# Swap by swap: a nanobody against a TIGR04076 family protein

The target is a bacterial TIGR04076 family protein: MDIVVTVKEIRGHCPTHKVGDSFTLKAGYQLVSDIPVCMHGLAALMPFYNALCVSEPAHWGLDGKKDKSKAYIQCPDPFDCTGGGTVIFEISKQ

The starting nanobody, numbered sequentially rather than by an antibody scheme: EVQLVESGGGLVQAGGSLRLSCVASGIIDELDDDAWYRQPPGNERDWVATIEDGATYNADSVKGRFTVSRDNAKNTLYLQMNSLEPEDTATYYCWDFDDKIWGQGTLVTVSS

Every structure here is computed and every binding outcome is a prediction, not a measurement.

## 1. Y57K and F97D

The binder's Tyr57, in loop CDR2, rests against target Arg11. Its Phe97, in CDR3, lies across target Thr6, Lys8 and Glu90. Does the nanobody bind better with Y57K and F97D?

Result: No, it is predicted to bind worse.

No reliable bound pose emerges, so the new contacts are unknown. Repulsion is plausible, since Lys57 would face target Arg11 and Asp97 would approach target Glu90. The starting sequence remains the working design.

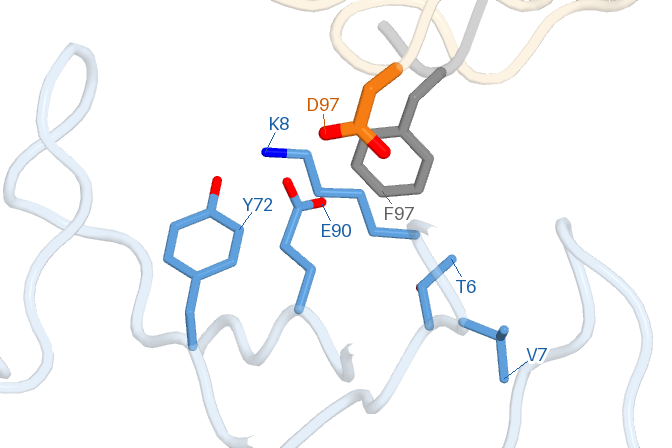
F97D near target Thr6, Lys8 and Glu90, with the old side chain gray, the new one orange and target residues blue. Only one of the repeated predictions is pictured each time, with dashes for its possible hydrogen bonds; some don't hold up in repeat predictions, and the text doesn't count them.

## 2. D32R, T50A, Y57E and F97S

Besides replacing the same two rings, this variant changes Asp32 in CDR1, which grazes target Lys66, and Thr50 in CDR2, which hydrogen-bonds to target Glu9. Is binding tightened or loosened?

Result: Loosened, by the look of the prediction.

The binder's placement becomes uncertain. Arginine near a target lysine may be unwelcome, but no single swap can be blamed.

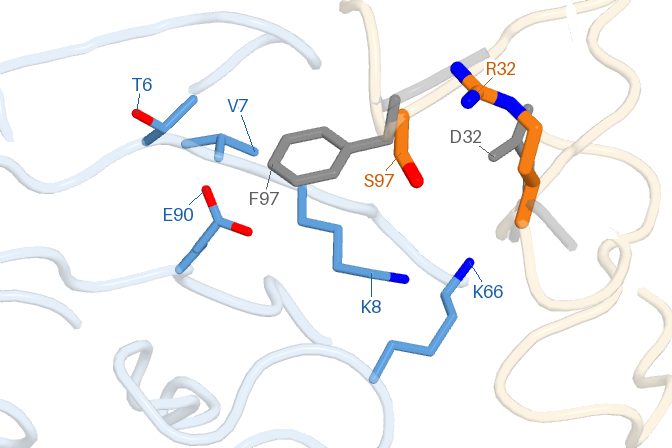
F97S and D32R, overlaid on the working design's pose, with target Thr6, Lys8, Lys66 and Glu90.

## 3. L31T and W95I

Binder Leu31 has no steady target contact, while Trp95 in CDR3 hydrogen-bonds to the backbone of target Lys8 and leans on Val19. Do L31T and W95I compromise binding?

Result: Yes, they compromise predicted binding.

There is no dependable pose to inspect. W95I is the likelier cause, because isoleucine lacks both tryptophan's broad ring and its hydrogen-bonding NH.

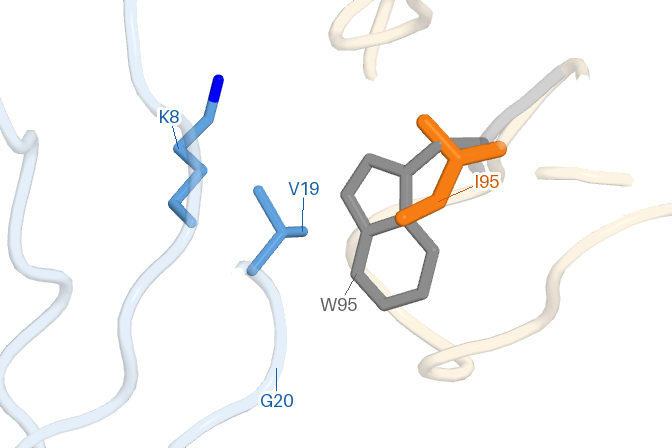
W95I, overlaid on the working design's pose, with target Lys8, Val19 and Gly20.

## 4. L31I, T50H, F97W and K100S

Two contacting binder residues, Thr50 and Phe97, grow larger. Leu31 also changes, as does Lys100, which only brushes target Thr6 and Glu90. Tighter or looser binding after these swaps?

Result: Looser, according to the prediction.

The complex is poorly defined. The bulkier side chains at 50 and 97 may crowd the interface.

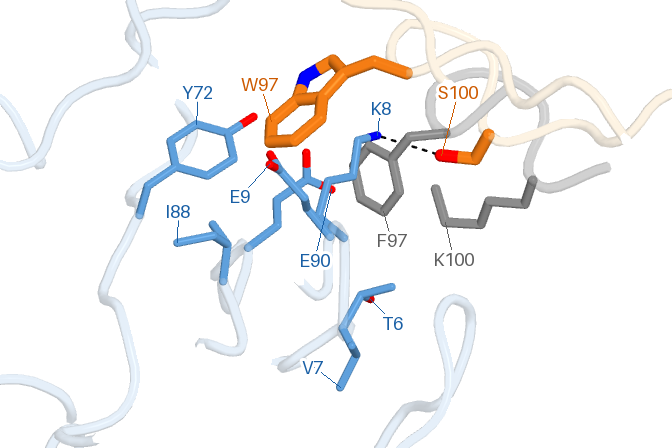
F97W and K100S with target Thr6, Lys8 and Glu90.

## 5. D32Q, D33T, Y57Q and F97K

Binder Asp33 forms a salt bridge with target Lys8. Here it is replaced along with neighboring Asp32 and the rings at 57 and 97. Does that improve or worsen binding?

Result: It worsens modelled binding.

The new contacts cannot be read reliably. Removing two acids and adding a lysine may suit the surface around target Lys8 and Lys66 poorly.

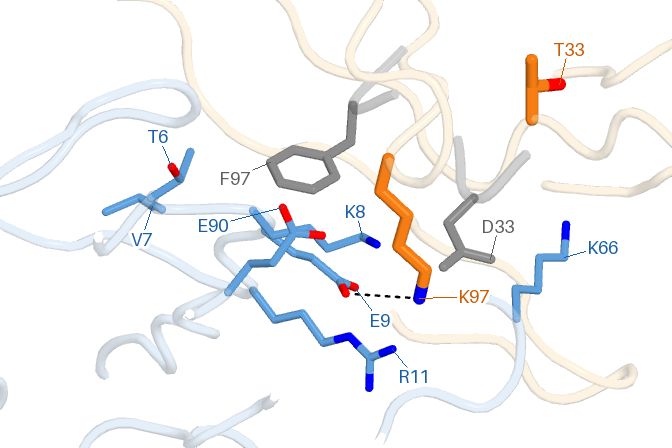
F97K and D33T with target Lys8, Glu9, Lys66 and Glu90.

## 6. D32G, D33P, Y57E and N58Q

The same CDR1 acids change, together with Tyr57, the partner of target Arg11, and Asn58, which skims target Phe79. Is this likely to make the binder stickier?

Result: No, it is expected to be less sticky.

No convincing pose is found. Adjacent glycine and proline could reshape CDR1, and losing the ring at 57 may add to the cost.

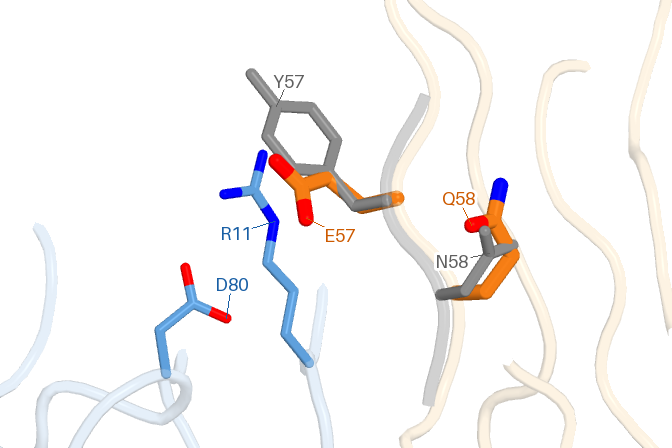
Y57E and N58Q with target Arg11 and Asp80.

## 7. F97D and D98Q

In CDR3, Phe97 covers target Thr6, Lys8 and Glu90, while Asp98 forms a salt bridge with target Lys66. Does the nanobody bind better with F97D and D98Q?

Result: No, computed binding is worse.

The pose is unresolved. Moving the negative charge one position along may give up a salt bridge and invite repulsion from target Glu90.

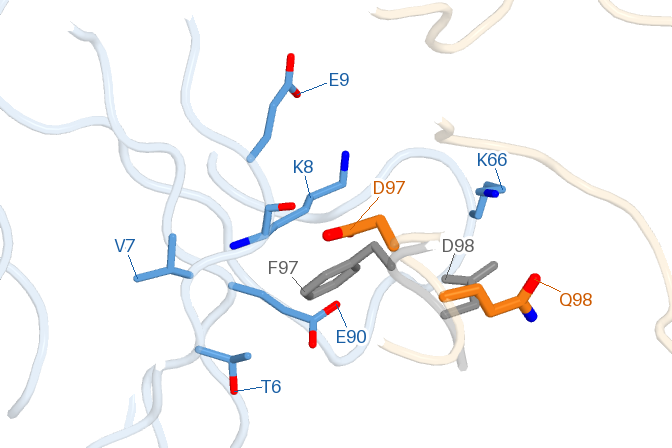
F97D and D98Q, overlaid on the working design's pose, with target Lys8, Lys66 and Glu90.

## 8. E52D, N58F, A59Y and F97Y

Binder Glu52 bridges to target Lys8 and Arg11, though it sits near the like-charged Glu9. It is shortened, Phe97 gains a hydroxyl, and Asn58 and Ala59, both at the edge of target Phe79, become aromatic. Is binding tightened or loosened?

Result: Loosened, the prediction suggests.

Without a trustworthy pose, the cause stays open. The shorter acid may miss its partners, or the new rings may not fit.

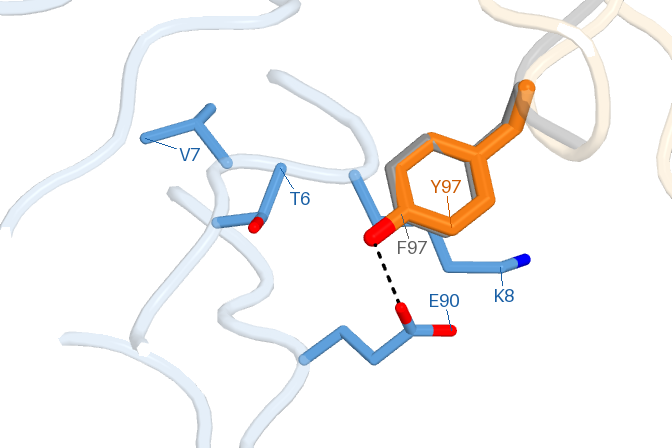
F97Y with target Thr6, Val7, Lys8 and Glu90.

## 9. D32E, E52Q, F97E and K100N

This variant neutralizes the salt-bridging Glu52, makes Phe97 acidic, and alters the binder's marginal contacts at Asp32 and Lys100. Does it compromise binding relative to the working design?

Result: Yes, it is predicted to compromise it.

The binding geometry is unclear. An acid near target Glu90, with binder Lys100 no longer there to offset it, is one possible cause.

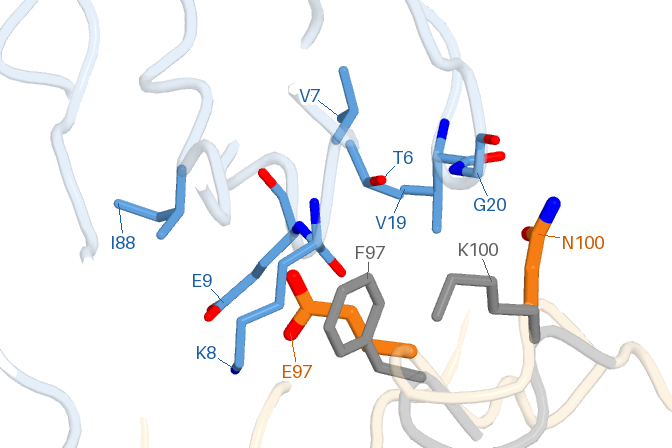
F97E and K100N, overlaid on the working design's pose, with target Thr6, Lys8 and Ile88.

## 10. D33P, Y57R, W95H and F97H

Binder Asp33, Trp95 and Phe97 all touch target Lys8, and binder Tyr57 meets target Arg11. Tighter or looser binding after replacing all four?

Result: Looser, as modelled.

The binder finds no clear seat. Histidines offer less nonpolar surface than the rings they replace, and Arg57 could repel target Arg11.

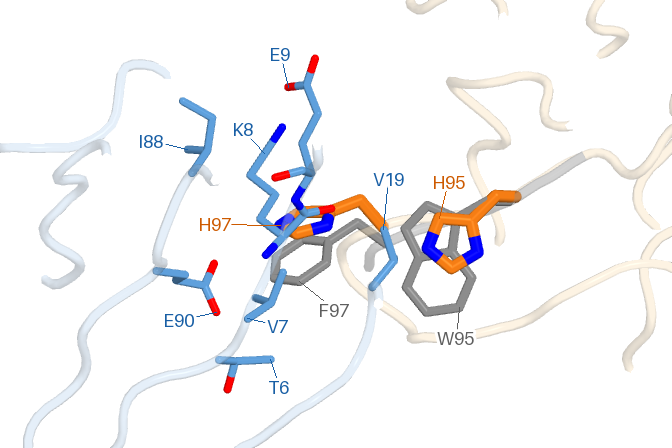
F97H and W95H, overlaid on the working design's pose, with target Thr6, Lys8, Val19 and Glu90.

## 11. D33E, T50H, Y57E and F97D

Binder Asp33, Thr50 and Tyr57 meet target Lys8, Glu9 and Arg11 respectively, and Phe97 reaches target Glu90. Do these four swaps improve or worsen binding?

Result: They worsen it in the prediction.

The pose is too uncertain to interpret. Acids may be poor substitutes for the rings at 57 and 97, even with positive target residues nearby.

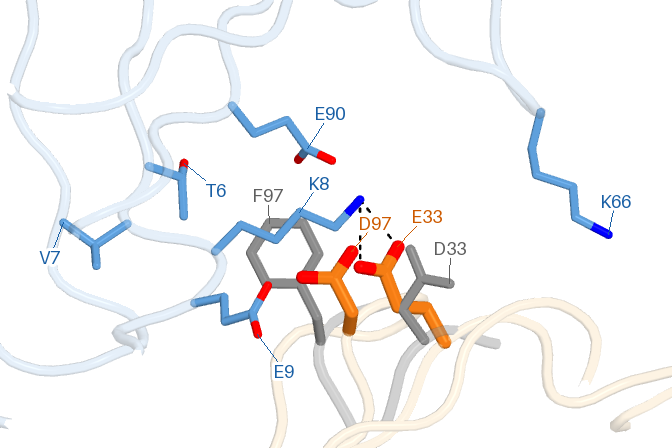
F97D and D33E with target Lys8, Glu9, Lys66 and Glu90.

## 12. E52N

Binder Glu52 has a mixed environment, attracted to target Lys8 and Arg11 but close to Glu9. Is E52N alone likely to make the binder stickier?

Result: No, predicted binding is about unchanged.

Asn52 loses the salt bridges and hydrogen-bonds to target Lys65. That bond and relief from repulsion may balance the loss. The swap is not kept.

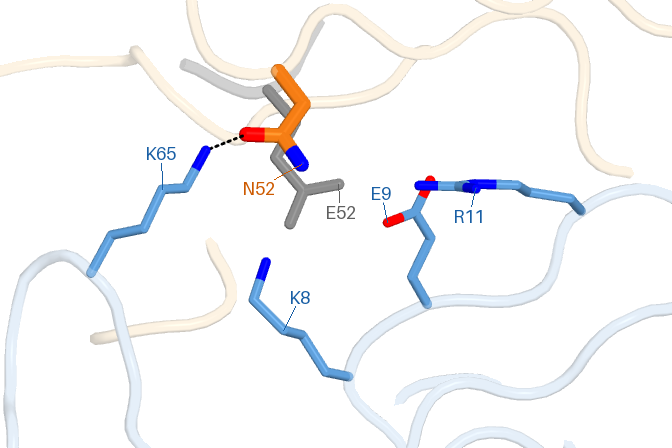
E52N with target Lys8, Glu9, Arg11 and Lys65.

## 13. Y57W and F97G

Binder Tyr57, against target Arg11, becomes a larger ring. Phe97 loses the side chain that spans target Thr6, Lys8 and Glu90. Does the nanobody bind better with Y57W and F97G?

Result: Yes, it is predicted to bind better, and this becomes the working design.

Trp57 keeps the contact with target Arg11, and the Gly97 backbone hydrogen-bonds to target Lys8. Binder Lys100 settles against target Thr6, while Thr50 loses its hydrogen bond to target Glu9. A broader ring may support arginine better, and glycine may let CDR3 approach more closely, but neither swap is isolated.

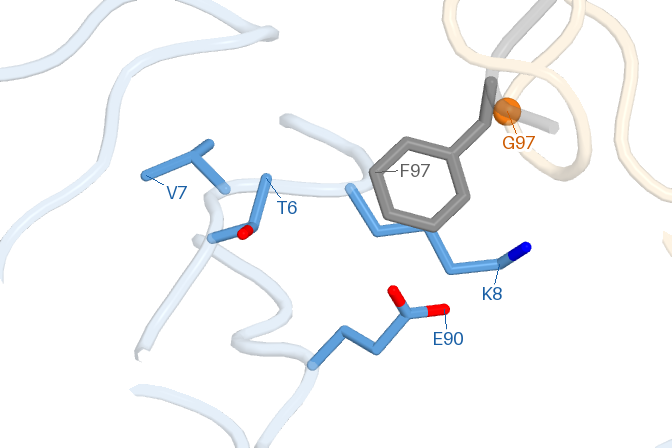
F97G with target Thr6, Val7, Lys8 and Glu90.

## 14. T50S, W57Y, N58S and D98L

Binder Asp98 now forms salt bridges with target Lys8 and Lys66, and Trp57 lies against target Arg11. Thr50 and Asn58 lightly touch target Glu9 and Phe79 respectively. With these four swaps, is binding tightened or loosened?

Result: Loosened, going by the prediction, so the working design stands.

No firm pose results. Leucine cannot pair with the target's lysines, making D98L a suspect, though the smaller ring at 57 may also matter.

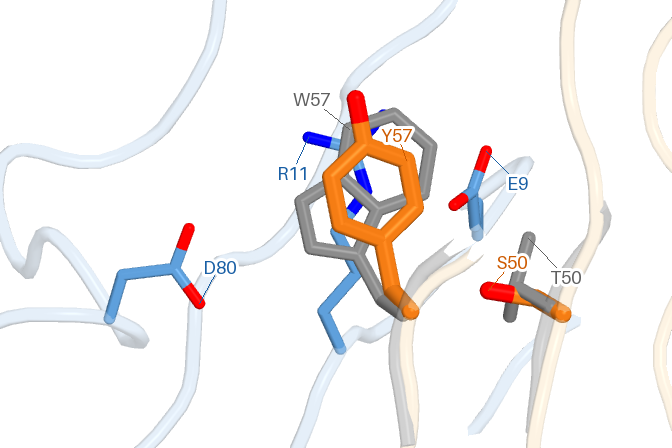
W57Y and T50S, overlaid on the working design's pose, with target Glu9, Arg11 and Asp80.

## 15. E30P, D33S, E52N and G54D

Binder Glu30 makes a backbone hydrogen bond to target Lys66. Asp33 pairs with target Lys8, Glu52 pairs with target Arg11 while close to Glu9, and binder Gly54 has no steady partner. Do these swaps compromise binding?

Result: No, they are a predicted improvement, and all four join the working design.

Ser33 and Asn52 both hydrogen-bond to target Glu9. Pro30 retains the backbone bond, Asp54 makes no lasting contact, and Trp95 now also touches target Gly20. Neutral donors probably suit target Glu9 better than acids do, and proline may stiffen CDR1. E52N alone was neutral earlier, so any benefit from it seems to depend on its surroundings.

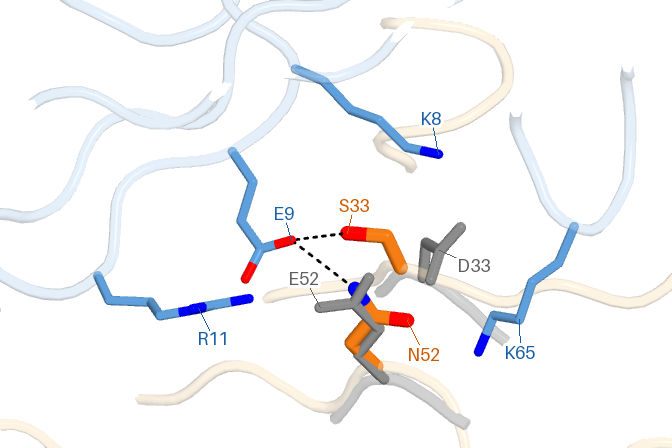
E52N and D33S with target Lys8, Glu9, Arg11 and Lys65.

## 16. G97W

In the working design, Gly97 now only just reaches target Lys8. Tighter or looser binding after G97W?

Result: Far looser in the prediction, so Gly97 stays.

The well-defined pose is lost, and here a single swap is responsible. The likely explanation is that CDR3 sits too close to the target to accommodate tryptophan.

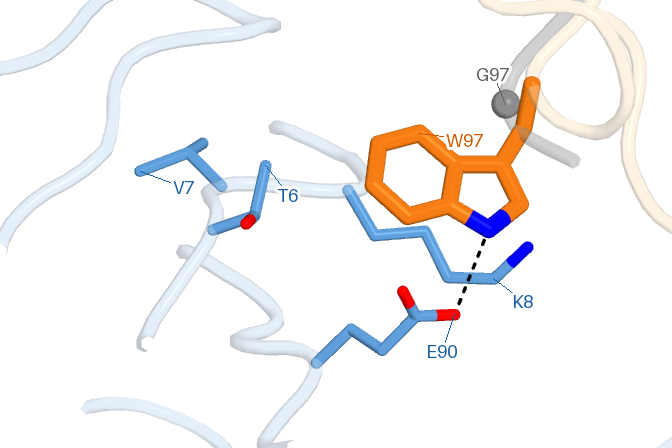
G97W with target Thr6, Val7, Lys8 and Glu90.

## 17. I28T

Binder Ile28, in CDR1, has no consistent contact with the target. Does I28T improve or worsen binding?

Result: It improves predicted binding greatly, and the swap is kept.

Thr28 makes no steady contact either. Elsewhere, binder Thr50 gains a hydrogen bond to the backbone of target Ile10, Asn52 nestles against target Glu9, and Trp57 reaches target Phe79. A shift in loop shape is conceivable, but the contacts do not explain how this swap has so large an effect.

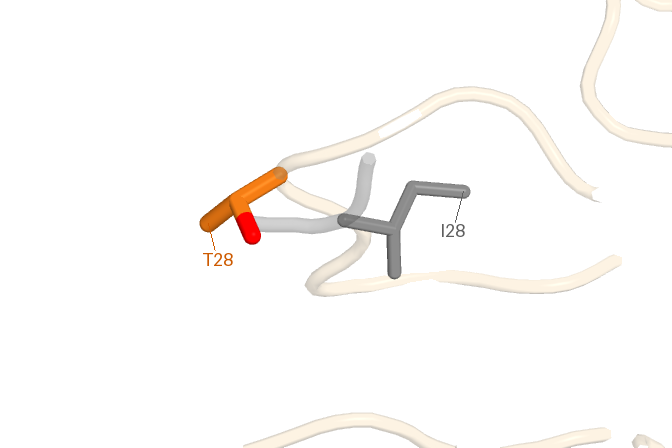
I28T, with no target residue close enough to be drawn.

## What this target wants from a binder

Variant 17 is the best overall. It carries I28T, E30P, D33S, E52N, G54D, Y57W and F97G, and is predicted to bind far better than the start, through a confidently modelled interface.

Its sequence: EVQLVESGGGLVQAGGSLRLSCVASGITDPLDSDAWYRQPPGNERDWVATINDDATWNADSVKGRFTVSRDNAKNTLYLQMNSLEPEDTATYYCWDGDDKIWGQGTLVTVSS

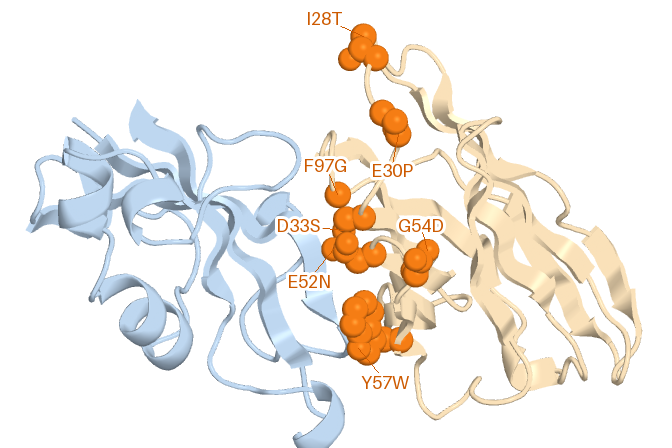
The final complex, with the target pale blue, the binder pale orange and side chains that differ from the start as orange spheres.

The predictions favor binder aromatics on two patches. Tyr37, Trp95 and Trp102 gather around target Val19, with Trp95 also bonding to the backbone of target Lys8. Binder Trp47 and Trp57 cover target Arg11 and Phe79, and Trp57 hydrogen-bonds to target Asp80.

Around target Glu9, they favor small, neutral polar side chains: the binder's Ser33, Thr50 and Asn52. Charges fit where they have opposite partners, with Asp53 at target Lys65, Asp98 at target Lys8 and Lys66, and Lys100 at target Glu90. Glycine is favored at binder position 97, as is threonine at 28, away from direct contact.

The clearest thing to avoid is tryptophan at 97. Predicted binding also falls in every variant that replaces Trp95 or Asp98, or removes the ring at 57, though those swaps always come with others, so the warnings are less certain.